The target is a PilZ domain-containing protein from Paenibacillus.

Target sequence: MKDMQLLHNGKVYRGQVSYEGNDLMEVSCTDPSSFAGGESVIAFNYRTKAQMRVLRVSQSKLILVPADSELFHIQAAGSQIYDDMYRDEDKVFTSYKLNTYGTLIDDFKTMAVRFTNVSRLGFGFEVNDFSVKMNHVFDTMIMCDEATIHPKLIVRYAHIQEKTIRYGAEIHSISEKDLSKLRYYLVTQQFLAK

Starting antibody Fv, each chain numbered sequentially: VH: QVQLVQSGAEVKKPGASVKVSCKASGYNFLEYNIHWVRQAPGQRLEWMGDILPYNGDTGYNQKFKGRVTITRDTSASTAYMELSSLRSEDTAVYYCARQDYIRFDSWGQGTLVTVSS VL: DIVMTQSPLSLPVTPGEPASISCRSRQSLVNFNGYNLLAWYLQKPGQSPQLLIYKASKRASGVPDRFSGSGSGTDFTLKISRVEAEDVGVYYCFQSLERPFTFGGGTKLEIK

The structures and binding outcomes here are computed predictions, not measurements.

What does heavy-chain N33L + light-chain Y35F do to binding? Predicted binding becomes much weaker than in the reference, the best design so far, which here is the starting antibody. Heavy-chain Asn33 in CDR-H1 rests against target Met134, and light-chain Tyr35 in CDR-L1 against target Leu121. Both edits remove polar groups, but the variant has no reliable placement on the target, so we cannot tell which matters. Neither is kept.

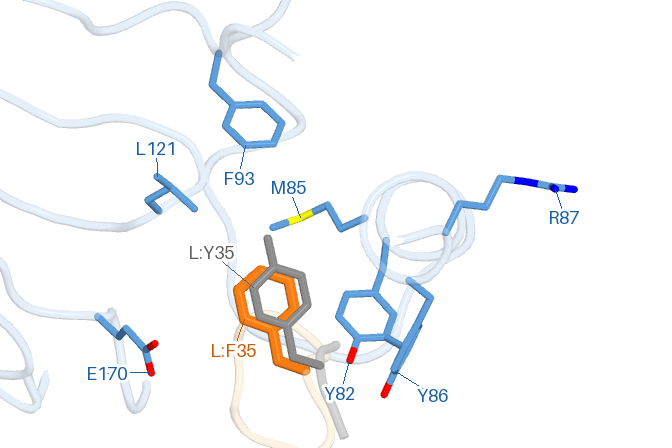
Light-chain Y35F near target Leu121 and Glu170, with the old side chain gray, the new one orange and target residues blue. The close-ups each come from a single predicted structure, whose polar contacts are dashed; only those that persist from model to model count as bonds in the text.

Does light-chain N33D + Y54F match, exceed or fall short of the reference? It is predicted to fall far short, with no dependable binding mode. Light-chain Asn33 touches target Leu121 and hydrogen-bonds to its backbone, while framework Tyr54 only grazes target Glu89. Aspartate brings a charge and cannot donate a hydrogen bond as the amide can, a plausible cause that the paired edit leaves unproven.

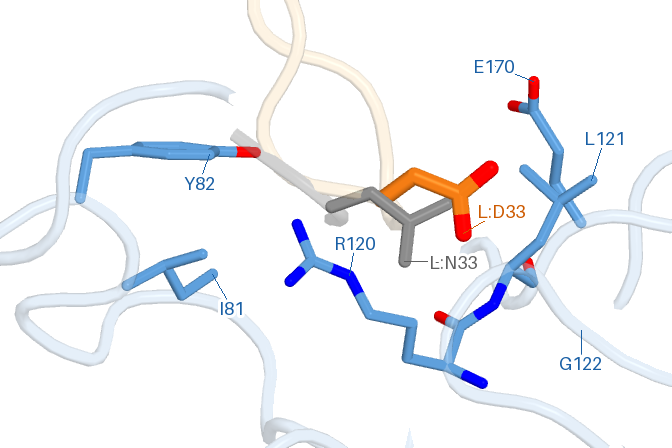
Light-chain N33D laid onto the earlier design's pose, near target Arg120 and Leu121.

Is binding preserved with heavy-chain D57W? No, the prediction is sharply reduced binding, without a convincing complex. Heavy-chain Asp57 in CDR-H2 lies against target Val132 and Lys133. This edit stands alone, so the loss belongs to it: tryptophan may be too bulky beside this target loop. The reference stands.

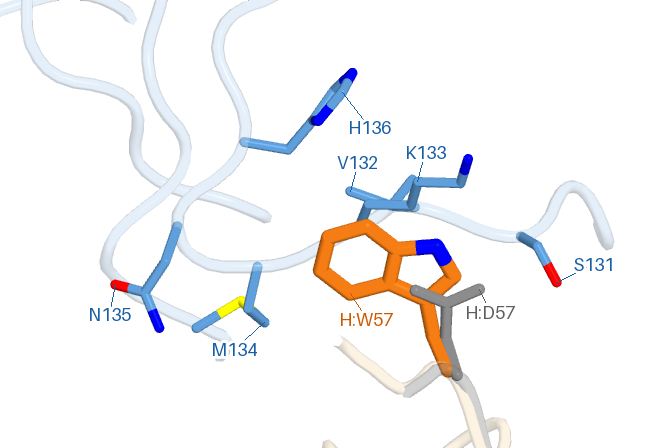
Heavy-chain D57W laid onto the earlier design's pose, near target Val132 and Lys133.

How would you characterise heavy-chain D57N + light-chain L97W? Favourable: predicted binding improves. Heavy-chain Asn57 keeps the contact with target Lys133 and hydrogen-bonds to the backbone of target Phe130, Ser131 and Val132. A small amide, able to donate as well as accept, seems to suit that exposed backbone. In CDR-L3, Leu97 only brushed target Ile154 and Arg156, whereas Trp97 reaches target His172. Light-chain Lys55 also gains a salt bridge to target Asp90. The edits share the credit, and this design becomes the reference.

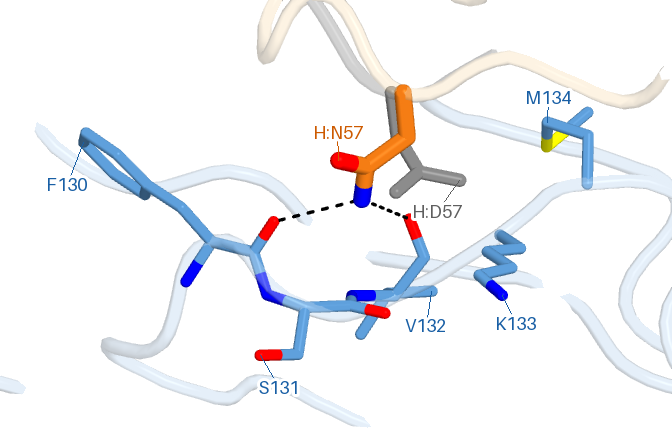
Heavy-chain D57N beside the target loop from Phe130 to Met134.

What follows from heavy-chain E31R + Y54H + light-chain R99I? Binding is predicted to weaken. Heavy-chain Glu31 in CDR-H1 makes a salt bridge with target Arg87 and hydrogen bonds to target His159 and the Ile160 backbone; arginine reverses the charge and loses these bonds. Heavy-chain His54 keeps tyrosine's contacts with target Ile160 and Ile165 but loses Phe130. Light-chain Ile99 touches target His136, giving up arginine's contact with target Asn135 and its bond to the Met134 backbone. Any of these losses could contribute, and all three edits are dropped.

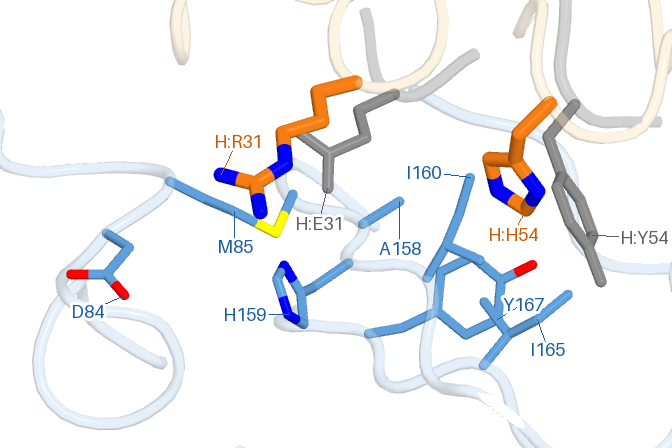
Heavy-chain E31R + Y54H near target His159, Ile160 and Ile165.

Where does heavy-chain L52F + light-chain Y54L stand against the reference? It retains about the same predicted binding. In CDR-H2, Leu52 touches target Met134, and the larger Phe52 also reaches target Ala158 and Tyr167. Light-chain Leu54, however, loses the hydrogen bond that tyrosine makes to target Glu89 in the reference, and the salt bridge from light-chain Lys55 to target Asp90 goes too. Gains and losses may cancel, and the reference is unchanged.

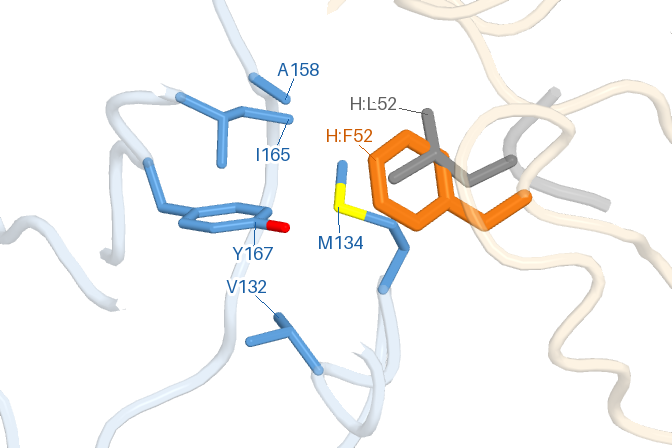
Heavy-chain L52F among target Met134, Ala158 and Tyr167.

Does binding hold up with heavy-chain Y54H + Y101W + light-chain Y54G? No, it is predicted to drop steeply, leaving no trustworthy pose. Heavy-chain Tyr101 in CDR-H3 lies against target Asp88, Arg156 and Tyr157 and hydrogen-bonds to target Glu170. Tryptophan is larger and lacks the hydroxyl. The other edits shrink a ring that covers a hydrophobic patch and strip the light-chain side chain that bonds to target Glu89, so the cause stays open.

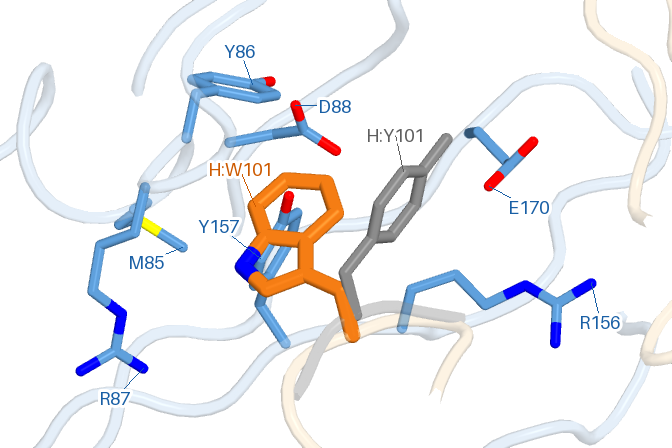
Heavy-chain Y101W laid onto the earlier design's pose, near target Arg156, Tyr157 and Glu170.

What is the effect of heavy-chain L30I + D50R? Strongly unfavourable: predicted binding suffers, and the model finds no firm placement. Heavy-chain Leu30 touches target Ile160, and Asp50 in CDR-H2 hydrogen-bonds to target Asn135. Isoleucine is a modest change of shape, so a long cation replacing a short acid is the likelier culprit, though it is not tested alone.

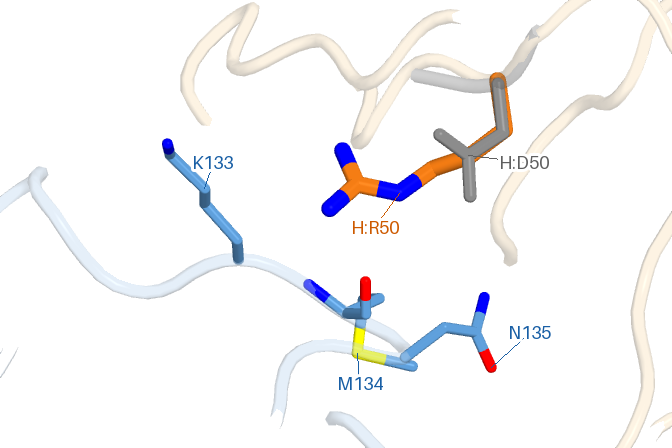
Heavy-chain D50R laid onto the earlier design's pose, near target Lys133, Met134 and Asn135.

What happens to binding with heavy-chain N33T + L52F + light-chain Y54N? It is predicted to become stronger. Heavy-chain Phe52 extends from target Met134 to Ala158, Ile165 and Tyr167, a largely hydrophobic surface suited to an aromatic ring. Heavy-chain Thr33 touches target Met134 more lightly than asparagine did, and light-chain Asn54 gives up the bond to target Glu89. Since Phe52 brought no net gain alongside light-chain Leu54, its companions appear to matter; perhaps threonine leaves the ring more room. All three edits enter the new reference.

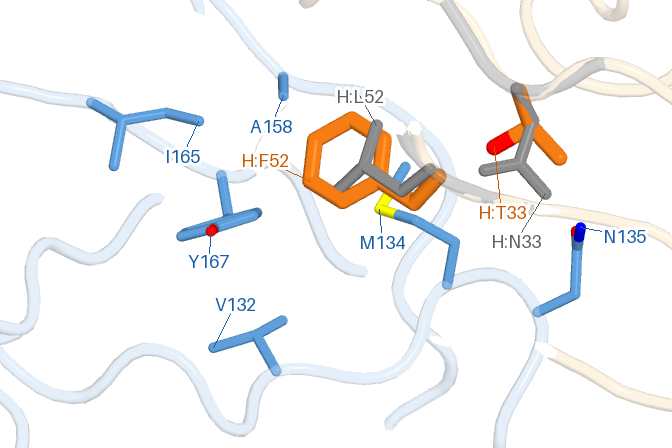
Heavy-chain L52F + N33T near target Met134, Ala158, Ile165 and Tyr167.

Can heavy-chain D50N + Y54W + light-chain N33I keep pace with the reference? It falls well short in the prediction, with no credible docking. Light-chain Asn33 here bonds to the backbone of target Arg120 and Leu121, which an isoleucine side chain cannot do. The heavy-chain edits neutralise the partner of target Asn135 and enlarge the ring against target Phe130, Ile160 and Ile165. Their effects cannot be separated.

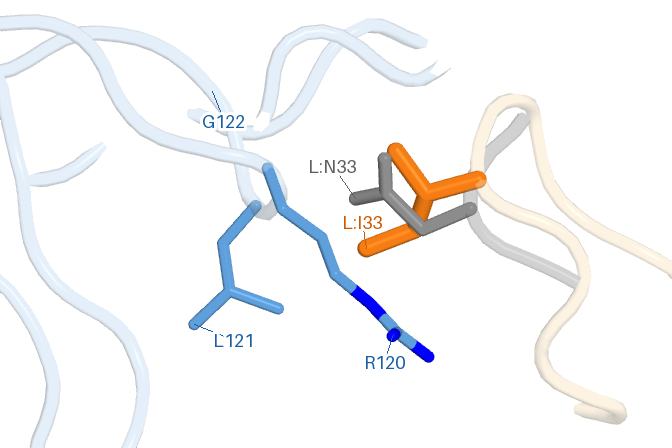
Light-chain N33I laid onto the earlier design's pose, near target Arg120, Leu121 and Gly122.

Is binding maintained with heavy-chain D50L + light-chain F32Y + S96R? No, modelled binding is greatly reduced and the pose is uncertain. Leucine cannot make the side-chain hydrogen bond of heavy-chain Asp50. Light-chain Phe32 in CDR-L1 sits on target Ile171, Ile174 and Leu179, where a hydroxyl may be unwelcome. Light-chain Ser96 bonds through its backbone to target Arg156, so arginine could bring like charges together. Each explanation is possible, and no edit is kept.

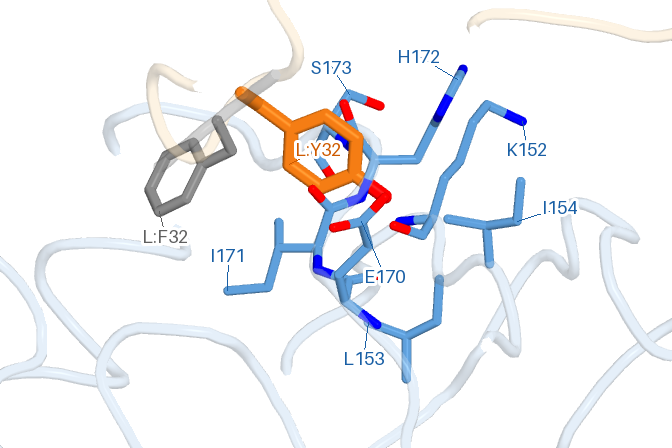
Light-chain F32Y laid onto the earlier design's pose, near target Ile154, Ile171 and His172.

How should we describe light-chain F32N + S96G? Very unfavourable: predicted binding suffers badly. Light-chain Gly96 preserves the backbone bond to target Arg156. Light-chain Asn32 touches target Gln75 and Ile171 but loses Ile174 and Leu179. That points to lost hydrophobic packing, although glycine could also loosen CDR-L3. The reference stays.

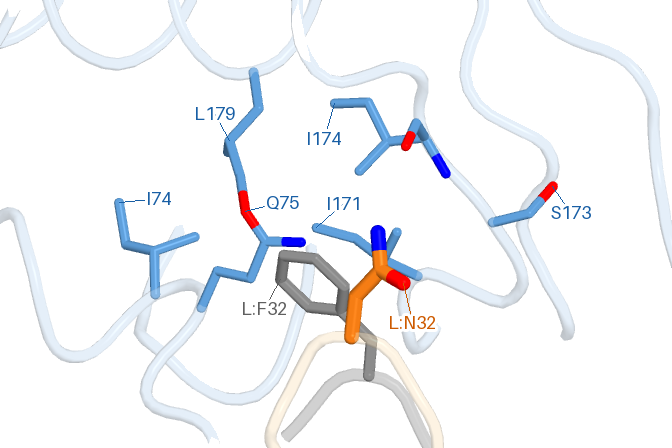
Light-chain F32N near target Gln75, Ile171, Ile174 and Leu179.

What consequence does heavy-chain N55S have? Predicted binding becomes weaker. Heavy-chain Asn55 in CDR-H2 rests on target Phe130 and hydrogen-bonds to the backbone of Phe130 and Val132. Serine scarcely reaches either, and neighbouring heavy-chain Asn57 loses its bond to target Ser131. A new bond from light-chain Asn54 to target Glu89 does not make up for this. The amide's reach seems important, so asparagine stays.

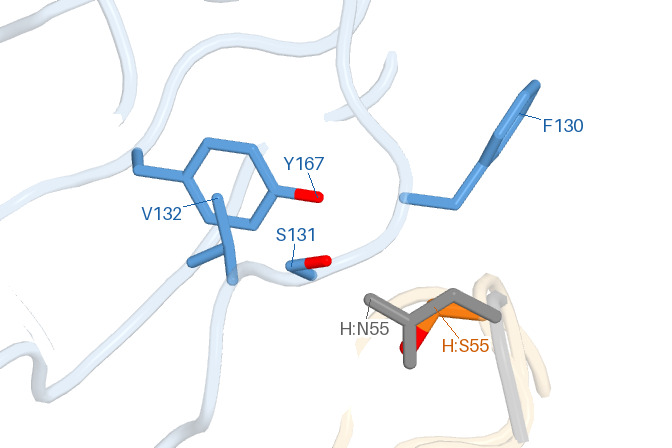
Heavy-chain N55S near target Phe130, Ser131 and Val132.

How does heavy-chain D50G + Y101F + light-chain K55R compare with the reference? It is predicted to fall far below it, without a reliable complex. Glycine removes the heavy-chain side chain that bonds to target Asn135, and phenylalanine removes the hydroxyl available to target Glu170. In CDR-L2, arginine keeps the charge with which Lys55 pairs with target Asp88, but changes its shape. The lost polar groups are the more likely explanation, though neither is isolated.

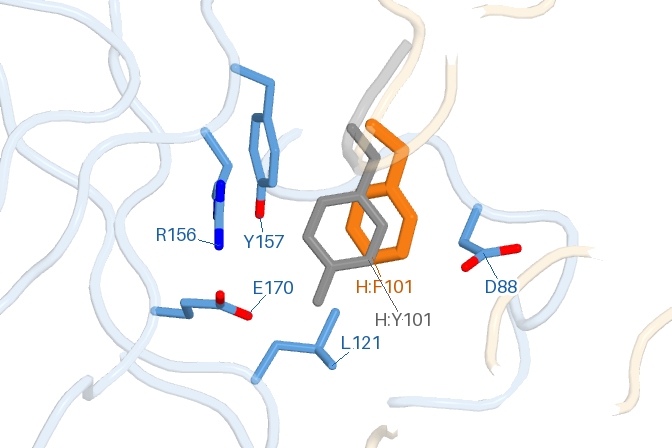
Heavy-chain Y101F laid onto the earlier design's pose, near target Arg156 and Glu170.

Is binding preserved with light-chain P100H? Preserved and improved, according to the prediction. Neither proline nor histidine at this CDR-L3 position makes lasting contact with the target. On the heavy chain, Glu31, Asn57 and Tyr101 gain packing against target Ala158, Lys133 and Glu170 respectively. Meanwhile heavy-chain Asp50 loses its bond to target Asn135, and Asn57 its bonds to target Phe130 and Ser131. The contacts do not clearly explain the gain, which may come from a shift in loop shape. The edit is kept.

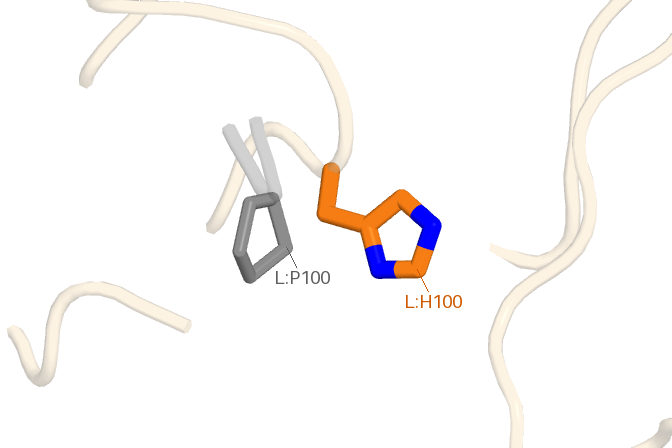
Light-chain P100H, with no target residue close enough to be drawn.

The best design overall carries heavy-chain N33T + L52F + D57N and light-chain Y54N + L97W + P100H. It is predicted to bind far better than the starting antibody, with a confidently modelled interface.

Final sequence: VH: QVQLVQSGAEVKKPGASVKVSCKASGYNFLEYTIHWVRQAPGQRLEWMGDIFPYNGNTGYNQKFKGRVTITRDTSASTAYMELSSLRSEDTAVYYCARQDYIRFDSWGQGTLVTVSS VL: DIVMTQSPLSLPVTPGEPASISCRSRQSLVNFNGYNLLAWYLQKPGQSPQLLINKASKRASGVPDRFSGSGSGTDFTLKISRVEAEDVGVYYCFQSWERHFTFGGGTKLEIK

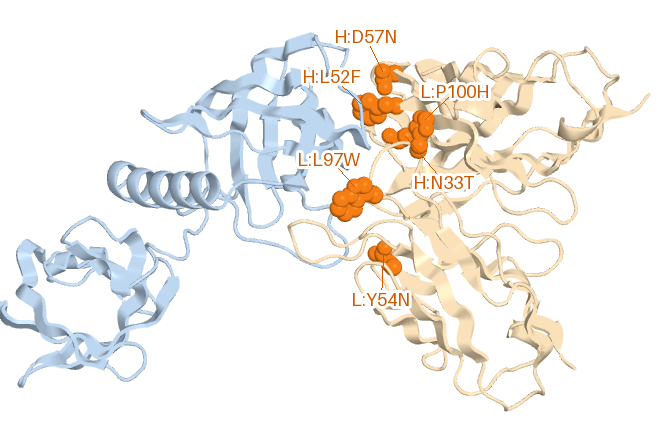
The final complex, with the target pale blue, the binder pale orange and side chains that differ from the start as orange spheres.

So what does this target want? The predictions favour aromatic rings on its hydrophobic patches: heavy-chain Phe52 and Tyr54 over target Met134, Ile160, Ile165 and Tyr167, light-chain Phe32 on target Ile171 and Ile174, and light-chain Trp97 against target His172. They favour small amides beside exposed backbone, with heavy-chain Asn55 and Asn57 along target Phe130 to Lys133 and light-chain Asn33 at target Leu121. Heavy-chain Glu31 and Tyr101 supply hydrogen bonds to target His159 and Glu170, while heavy-chain Arg103 and light-chain Lys55 and Lys58 offer positive charge to the acidic target loop from Asp88 to Asp90.

The clearest things to avoid, each predicted from a single edit, are tryptophan at heavy-chain 57 and serine at heavy-chain 55. The predictions also discourage replacing heavy-chain Glu31, Asp50, Tyr54 or Tyr101, or light-chain Phe32 or Asn33, though these were changed only in combinations, and Asp50 no longer bonds to target Asn135 in the final design. Positions without direct contact deserve attention too, as light-chain His100 shows.